The target is Methyltransferase 1, or possibly a single domain of it. The site is largely helical, with contributions from loops and strands, and the binder is a nanobody (VHH).

Target sequence: MALVEKIQLTDDFSVYANPAAKLEVEFIHKEIFIDKCYDVAPFPDDSFIVDAGGNIGMFTLYMKRKYPQSTILAFEPAPATFSTFQRNMELHNVSGVQAHQCGLGREDASLALTFYPQMPGNSTLYAEDKTNQMKSVDQNHPIAKLMQETHEVQVDVKRLSDFLGEVPNLKRVNLLKVDVEGAEMDVLRGLDDEHWDLIDNVVVELCDSKGDFATAKTLLESKGFAVAVERPDWAPPDLKMYMLIAKRN

Starting nanobody: QVQLVESGGGMVQPGGSLRLSCAASGFPFKDYWMSWVRRAPGKGPEWVSDISRLGTVIWYADSVKGRFTISRDNAKNTLYLQMNSLKPEDTALYYCARVQQFLYPSISHWGQGTQVTVSS

The predicted pose of the binder on its target:
Amino acid sequence: MALVEKIQLTDDFSVYANPAAKLEVEFIHKEIFIDKCYDVAPFPDDSFIVDAGGNIGMFTLYMKRKYPQSTILAFEPAPATFSTFQRNMELHNVSGVQAHQCGLGREDASLALTFYPQMPGNSTLYAEDKTNQMKSVDQNHPIAKLMQETHEVQVDVKRLSDFLGEVPNLKRVNLLKVDVEGAEMDVLRGLDDEHWDLIDNVVVELCDSKGDFATAKTLLESKGFAVAVERPDWAPPDLKMYMLIAKRN
Amino acid sequence: QVQLVESGGGMVQPGGSLRLSCAASGFPFKDYWMSWVRRAPGKGPEWVSDISRLGTVIWYADSVKGRFTISRDNAKNTLYLQMNSLKPEDTALYYCARVQQFLYPSISHWGQGTQVTVSS
Repeated sequence: MALVEKIQLTDDFSVYANPAAKLEVEFIHKEIFIDKCYDVAPFPDDSFIVDAGGNIGMFTLYMKRKYPQSTILAFEPAPATFSTFQRNMELHNVSGVQAHQCGLGREDASLALTFYPQMPGNSTLYAEDKTNQMKSVDQNHPIAKLMQETHEVQVDVKRLSDFLGEVPNLKRVNLLKVDVEGAEMDVLRGLDDEHWDLIDNVVVELCDSKGDFATAKTLLESKGFAVAVERPDWAPPDLKMYMLIAKRN
Repeated sequence: QVQLVESGGGMVQPGGSLRLSCAASGFPFKDYWMSWVRRAPGKGPEWVSDISRLGTVIWYADSVKGRFTISRDNAKNTLYLQMNSLKPEDTALYYCARVQQFLYPSISHWGQGTQVTVSS
């Protein structure tokens, strides 16, 4: 049983989180609620949104605050993180959210996720890539130790198109958000062409460790999107972190 | 323009106490991690302490843990360092620093520093 604590982020907003992960919670809150990194376009009041990499629910809570009538399909593979996501939906009396405890990928699988108890949002199927990213961190600073404790957790991986295919009369996906710590191409390759045609906007956060930036950009362009590229303000120069913002038209 | 102005340094005997302040302006102070860094004579910079934007995460270098307390007042845009049980090896120029981001900490801006001298 993972112990969670309510963390007050503003006078009027709090979330449940593992107390060991407070650093990450403050970071995510700033990125989403203060910097508004996902405010990439106006959407309809009843928009359909996919949250790939739901974490503890910060993105979903933000979008439900902005679009109370929206429908959100959310995916978070890590059991402790998914449980916290659900508690946060309950805490805020959120409706219109369908959450699944699985990762998204190219095909159905059961895979080992490397889980970081002190940095749960950094948990990944690609631990070697994450280790390489951490080389940018000052090794004399205590933050270098936050990713040293790991656990392997078996997680289910499924295709996003299988979930979209079960939504009756689905006409549009207004936003596909992909923040999955190394599995971004796997998520994108889990979509059939018929579902690509329904997607209006895609936001992908990725670290370019294996040419993933060029591959993702090319794939998105091949599906008819114009792709803008941003670097997050927080990313140091030697970390190749990108935000790809793909829009139709 | 980002400005960080340290104050509160001085000369003190071993075992004494000082409180450093850092007045911040030109940026939204409440949205940034802040740090204290020191430079002893003839040495390079040494990290002392960090505090997250909401104050929920606080870290100390082992050399100061239990003796120094970092704090912030976001309403006054001010960072503090309470230094107790001071030792001669704490003698240094103390800098207030804005941290670029906390997951991969790098310092984006520094103050001018305030001198602390611990001597009989």

Numbering runs sequentially along each chain and follows no antibody scheme. On the target, one helical stretch presents L23, E26, F27, H29, K30 and I34. A second region includes H141, P142 and I143, and a loop supplies D233 and W234. All structures and effects on binding described here are computed, not measured in a laboratory.

## Variant 1

Problem: The starting nanobody is the first running best. What happens when it receives R53Y in CDR2 and Q101N in CDR3?

Solution: Predicted binding is about the same, and neither change is kept. Tyrosine preserves arginine's hydrogen bonds to target E26 and H29 and adds one to the K30 backbone. Asparagine still rests against target W234 and also bonds to its backbone. These extra bonds bring no evident net benefit.

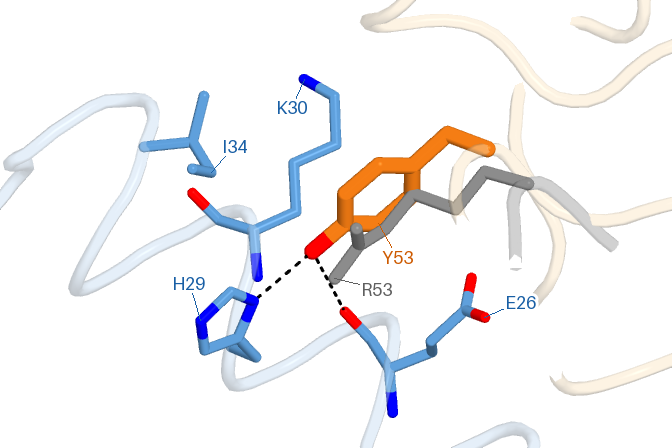
R53Y, with the old side chain in gray, the new one in orange, and target E26, H29, K30 and I34 in blue. The close-ups each come from a single predicted structure, whose polar contacts are dashed; the description keeps to bonds found in a majority of the models.

## Variant 2

Problem: How does the nanobody fare with F102L in CDR3?

Solution: The change is predicted to be harmless, and the running best stands. Phenylalanine lies against target L23 and F27, whereas leucine meets F27 and W234. Binder T56 loses its backbone hydrogen bond to target E26. An aromatic ring seems dispensable at this hydrophobic patch.

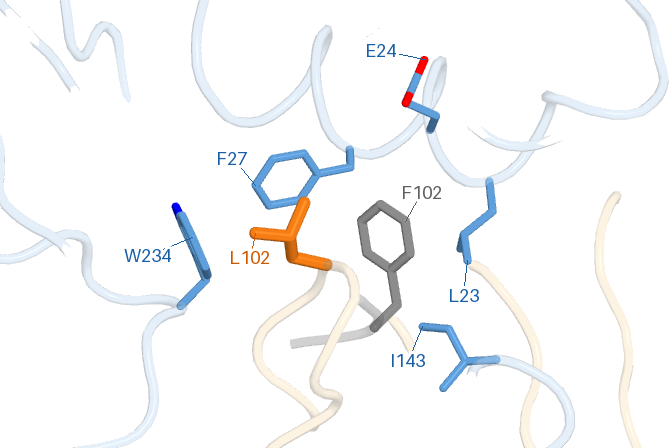
F102L beside target L23, F27 and W234.

## Variant 3

Problem: What follows from pairing L54N in CDR2 with P105Y in CDR3?

Solution: Predicted binding is weaker, so both are dropped. In the running best, binder L54 touches target L9 and E26, and binder P105 touches target H141. The variant cannot be placed reliably on the target, so its contacts offer no explanation, and neither change can be singled out.

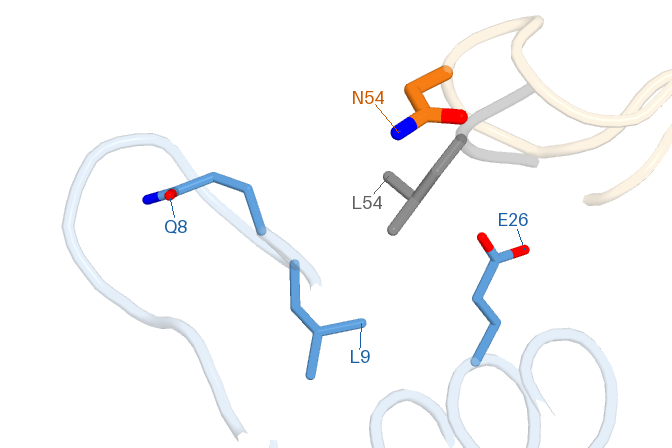
L54N with target Q8, L9 and E26.

## Variant 4

Problem: CDR3 receives both F102P and P105H. What is the effect?

Solution: Predicted affinity rises sharply, and this becomes the running best. Proline keeps phenylalanine's contacts with target L23 and F27, while histidine takes over the contact with target H141. The new contacts lie elsewhere: binder Y32, Q100 and Q101 now reach target K30, W234 and F27, respectively, although binder T56 loses its backbone bond to target E26. Because proline restricts the backbone, relocating it may reshape the loop to fit better, but the credit belongs to the pair.

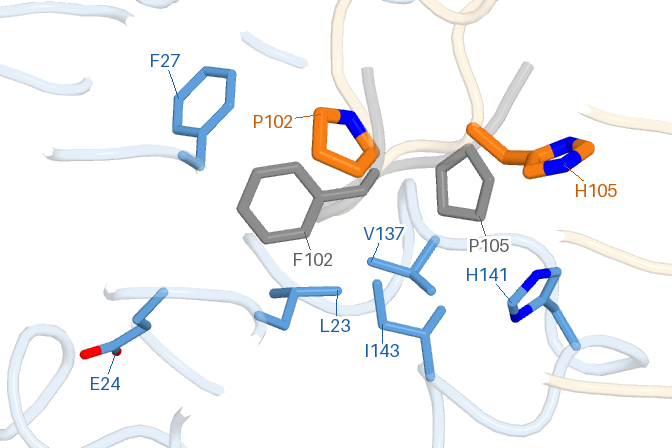
F102P and P105H near target L23, F27 and H141.

## Variant 5

Problem: With P102 and H105 in the binder, what does R53N in CDR2 do?

Solution: It is computed to be highly unfavorable, and arginine stays. Arginine hydrogen-bonds to target E26 and H29, whereas asparagine only grazes E26. Neighboring binder L54 also loses its backbone bond to that glutamate. Asparagine is polar but probably too short to maintain this network.

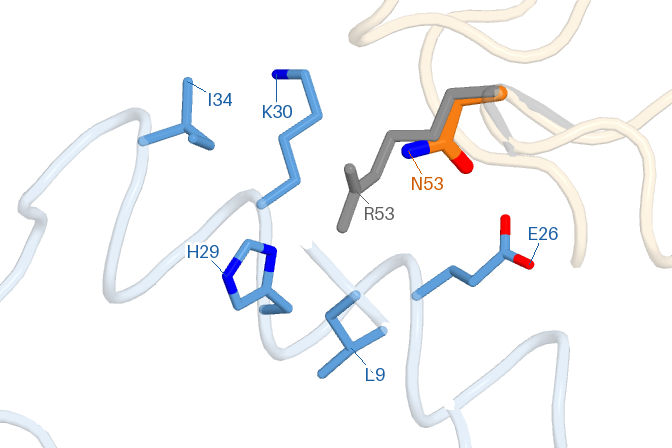
R53N facing target E26, H29 and K30.

## Variant 6

Problem: How does W59M, in CDR2, compare with the running best?

Solution: Predicted affinity is essentially unchanged, and the change is not adopted. Tryptophan spreads across target L23, H141, P142, I143 and L146, while the slimmer methionine touches only I143. A hydrophobic side chain may be enough, but the contacts do not explain why so much packing is dispensable.

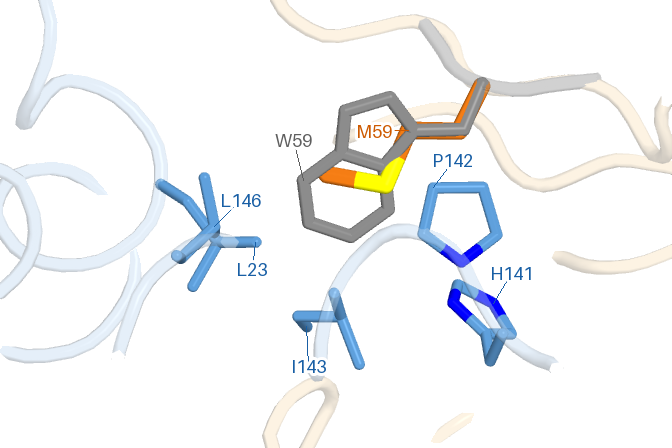
W59M among target L23, H141, P142, I143 and L146.

## Variant 7

Problem: What is the combined effect of D50E and V57G in CDR2?

Solution: Predicted binding is far weaker, and both are discarded. Glutamate retains aspartate's hydrogen bond to target H141. Glycine gives up valine's contact with target K22, and binder W59 no longer reaches target L146. Removing valine may loosen the loop, though the longer acid could also contribute.

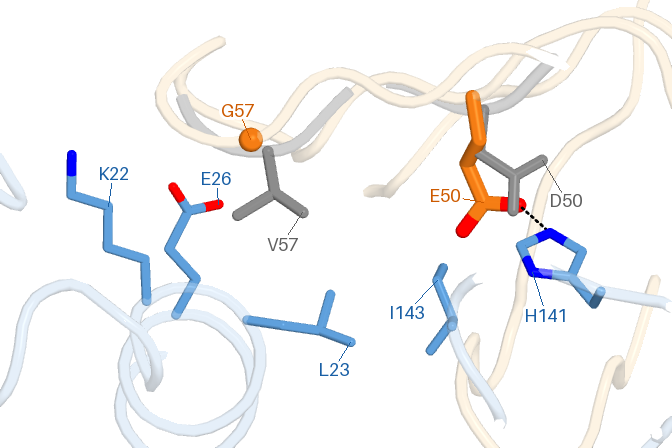
D50E and V57G with target K22, L23 and H141.

## Variant 8

Problem: S52N in CDR2 comes with H105S in CDR3. How does the pair fare?

Solution: It is predicted to be harmful and is left behind. Asparagine keeps serine's hydrogen bond to target E26 and also presses against it, while binder L54 loses its hold on target L9 and E26. At binder position 105, histidine's packing against target H141 dwindles to a faint brush with D138 and H141. Crowding in CDR2, a gap in CDR3, or both could be responsible.

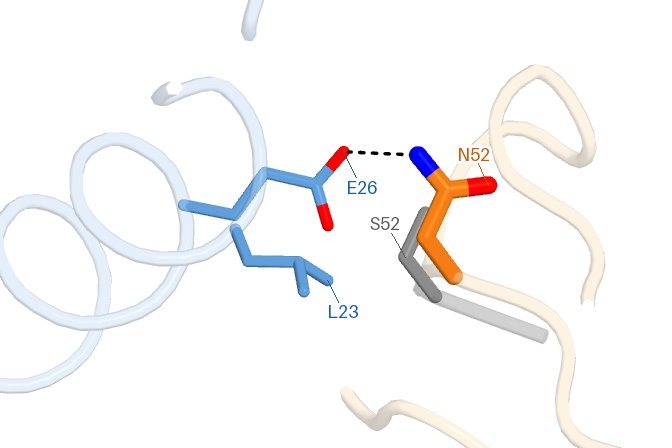
S52N next to target L23 and E26.

## Variant 9

Problem: What happens with Y32K in CDR1?

Solution: Predicted affinity falls steeply, so tyrosine remains. Its ring lies against target K30, and the replacement puts a positive charge near that positive side chain. Repulsion is the likely cause. Contacts also shift in CDR3, including a new hydrogen bond from binder H105 to target H141, without making up the loss.

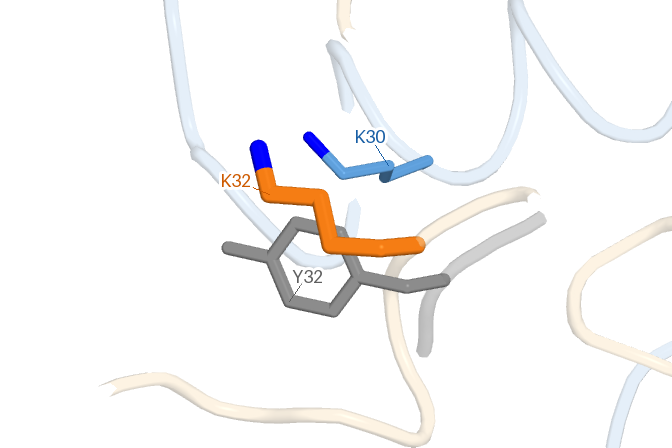
Y32K and target K30.

## Variant 10

Problem: What about Y32F at the same position?

Solution: This is computed to be neutral, leaving the running best in place. Phenylalanine rests against target K30 as tyrosine does. The ring appears to supply the useful contact, plausibly along lysine's hydrocarbon stem, with little help from the hydroxyl.

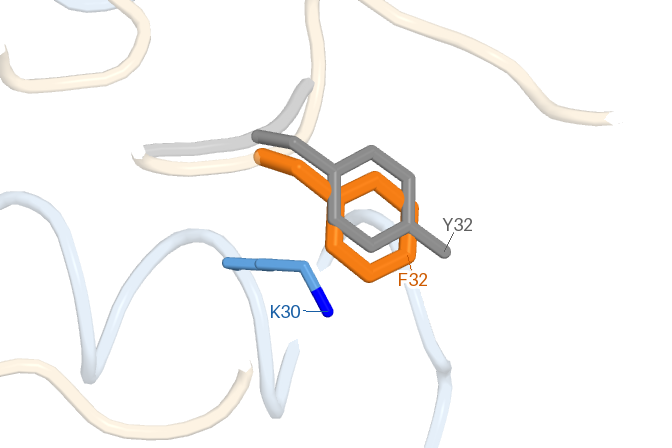
Y32F alongside target K30.

## Variant 11

Problem: D31E lengthens an acidic CDR1 side chain by one carbon. What results?

Solution: Predicted binding is weaker, and aspartate is retained. Both residues carry the same charge and touch target I34, so the contacts do not account for the difference.

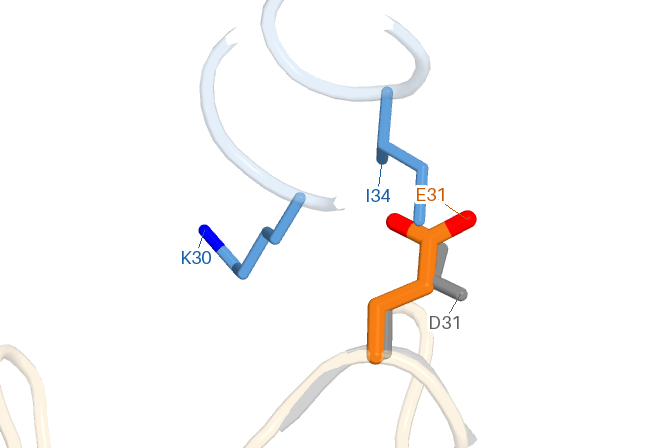
D31E near target K30 and I34.

## Variant 12

Problem: W33E replaces a large CDR1 aromatic with an acid. How does it compare?

Solution: The change is predicted to be helpful and joins F102P and P105H in the running best. Tryptophan packs against target L23, which glutamate hardly reaches. Binder L103, however, trades target M134 and I143 for L23 and E24, and binder H105 gains a hydrogen bond to target H141. Removing the bulky ring may let CDR3 settle differently, which would make the benefit indirect.

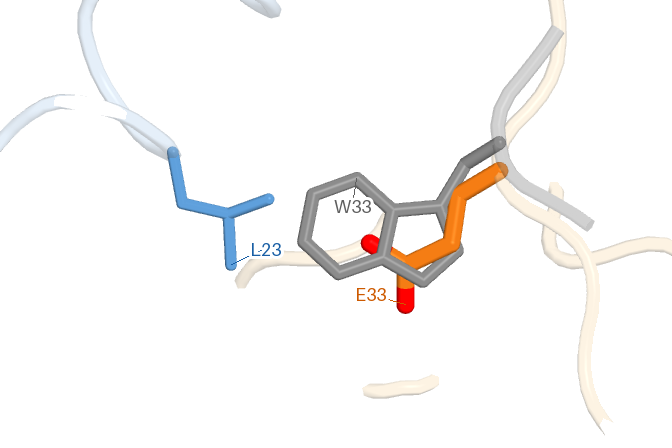
W33E beside target L23.

## Variant 13

Problem: On this updated nanobody, what does Q101V in CDR3 do?

Solution: It is computed to be strongly unfavorable and is rejected. Glutamine spans target F27 and W234, but the shorter, branched valine reaches only W234, and binder Y104 loses contact with that tryptophan. Binder D31 gains a contact with target K30, and binder Q100 a bond to the target D233 backbone, without compensating. Bridging the two aromatics may matter in this version of the loop. Q101N was tolerated alongside R53Y, but before that bridge existed.

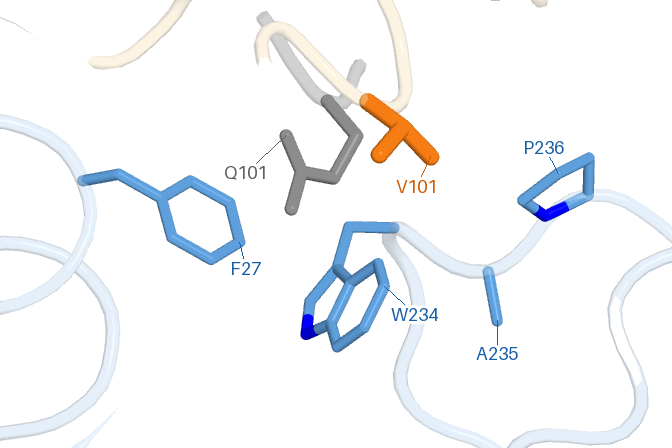
Q101V with target F27, W234 and P236.

## Variant 14

Problem: What is the outcome of L54K together with T56K in CDR2?

Solution: Predicted affinity falls a long way, and neither is carried forward. Binder L54 packs against target L9 and E26, and binder T56 hydrogen-bonds to that glutamate. No trustworthy arrangement emerges for the variant, so its contacts are unknown. Lysines could in principle attract E26, but these long, charged chains may disrupt a close fit.

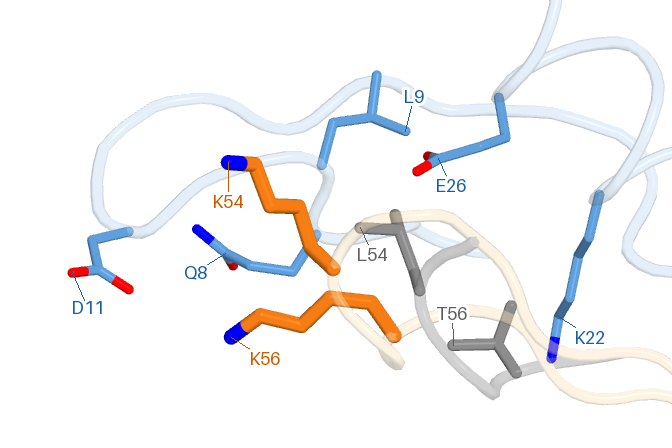
L54K and T56K with target L9, D11, K22 and E26.

## Variant 15

Problem: How do D31P and Y32F perform together in CDR1?

Solution: They are predicted to be harmful, and the running best holds. Proline keeps aspartate's contact with target I34 and adds K30, while phenylalanine stays against K30. Y32F alone was neutral, though before W33E, so proline is the likelier cause. It removes a negative charge near the target lysine and constrains the backbone.

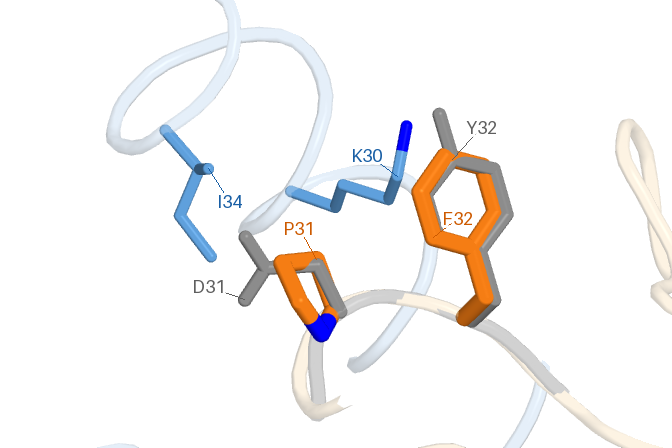
D31P and Y32F facing target K30 and I34.

## Variant 16

Problem: What does R53Y do on its own in the current CDR2?

Solution: Predicted binding is weaker, so arginine is kept. Tyrosine preserves the hydrogen bonds to target H29 and the E26 backbone and extends the packing from E26 and K30 to I34. Binder W47 also gains a bond to target H141. These contacts do not explain the decline. The neutral result in variant 1 came with Q101N and a different background, so it need not transfer.

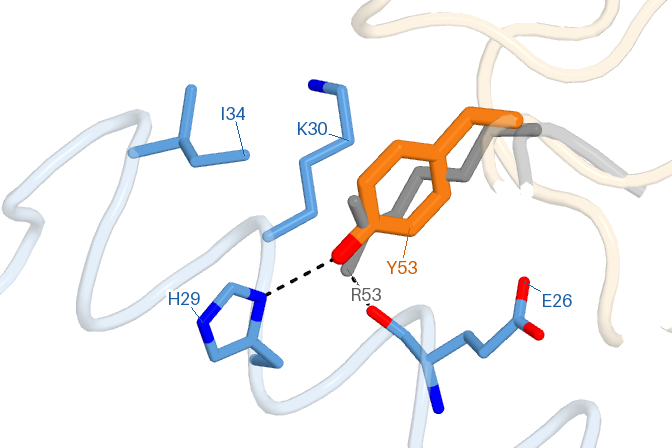
R53Y near target E26, H29, K30 and I34.

## Variant 17

Problem: D31L puts a hydrophobic side chain into CDR1. What happens?

Solution: Predicted affinity falls, and the change is set aside. Leucine touches target K30 as well as aspartate's partner I34, but binder Y32 loses its contact with that lysine. Added packing of binder D50 and Y104 against target H141 and S136, respectively, does not offset the loss. Since glutamate also fares worse here, aspartate's short length may matter as well as its charge.

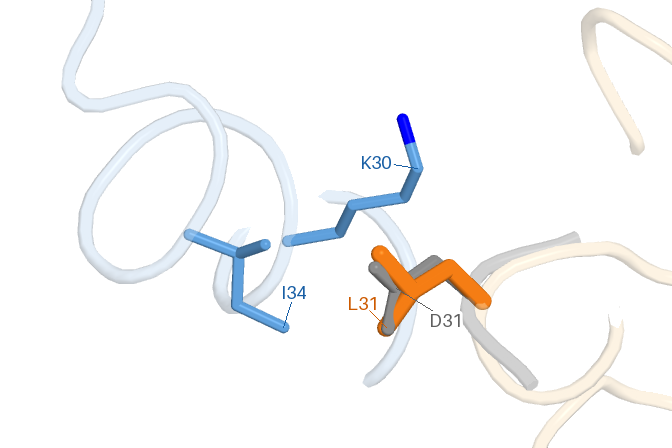
D31L next to target K30 and I34.

## The final design

The best design overall is variant 12, which carries W33E, F102P and P105H. Its predicted binding is far stronger than that of the starting nanobody, and its interface is modelled with confidence.

Final sequence: QVQLVESGGGMVQPGGSLRLSCAASGFPFKDYEMSWVRRAPGKGPEWVSDISRLGTVIWYADSVKGRFTISRDNAKNTLYLQMNSLKPEDTALYYCARVQQPLYHSISHWGQGTQVTVSS

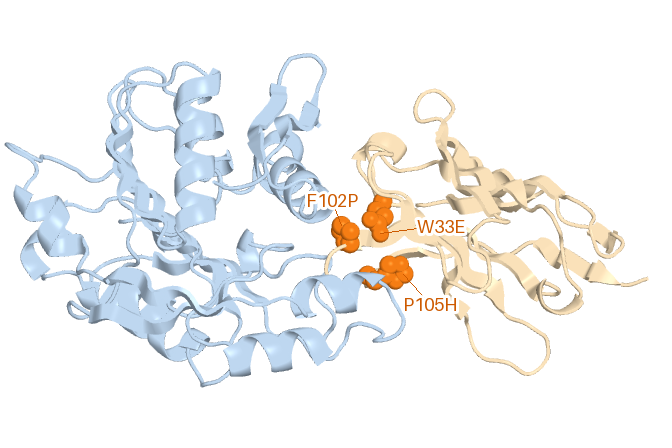
The whole final complex, with the target in pale blue, the binder in pale orange, and the side chains changed by W33E, F102P and P105H as orange spheres.

## What this target wants

Around target E26 and H29, the predictions favor a closely fitted CDR2: small hydroxyl side chains at binder positions 52 and 56, a long hydrogen-bonding arginine at 53, and hydrophobic residues at 54 and 57. Of these, only position 53 is tested alone. Beside target K30 and I34, they favor aspartate at binder position 31 and an aromatic ring at 32. At binder position 33, glutamate is preferred to tryptophan, perhaps because it leaves room for CDR3.

In CDR3, the favored arrangement has binder Q101 spanning target F27 and W234, together with the pairing of binder P102 against target L23 and F27 and binder H105 against target H141.

The predictions argue against a positive charge at binder position 32, asparagine at 53, valine at 101, paired lysines at 54 and 56, and D50E combined with V57G. They also caution against judging a design by its contacts alone, since predicted binding can weaken as contacts are added and hold steady as they are removed.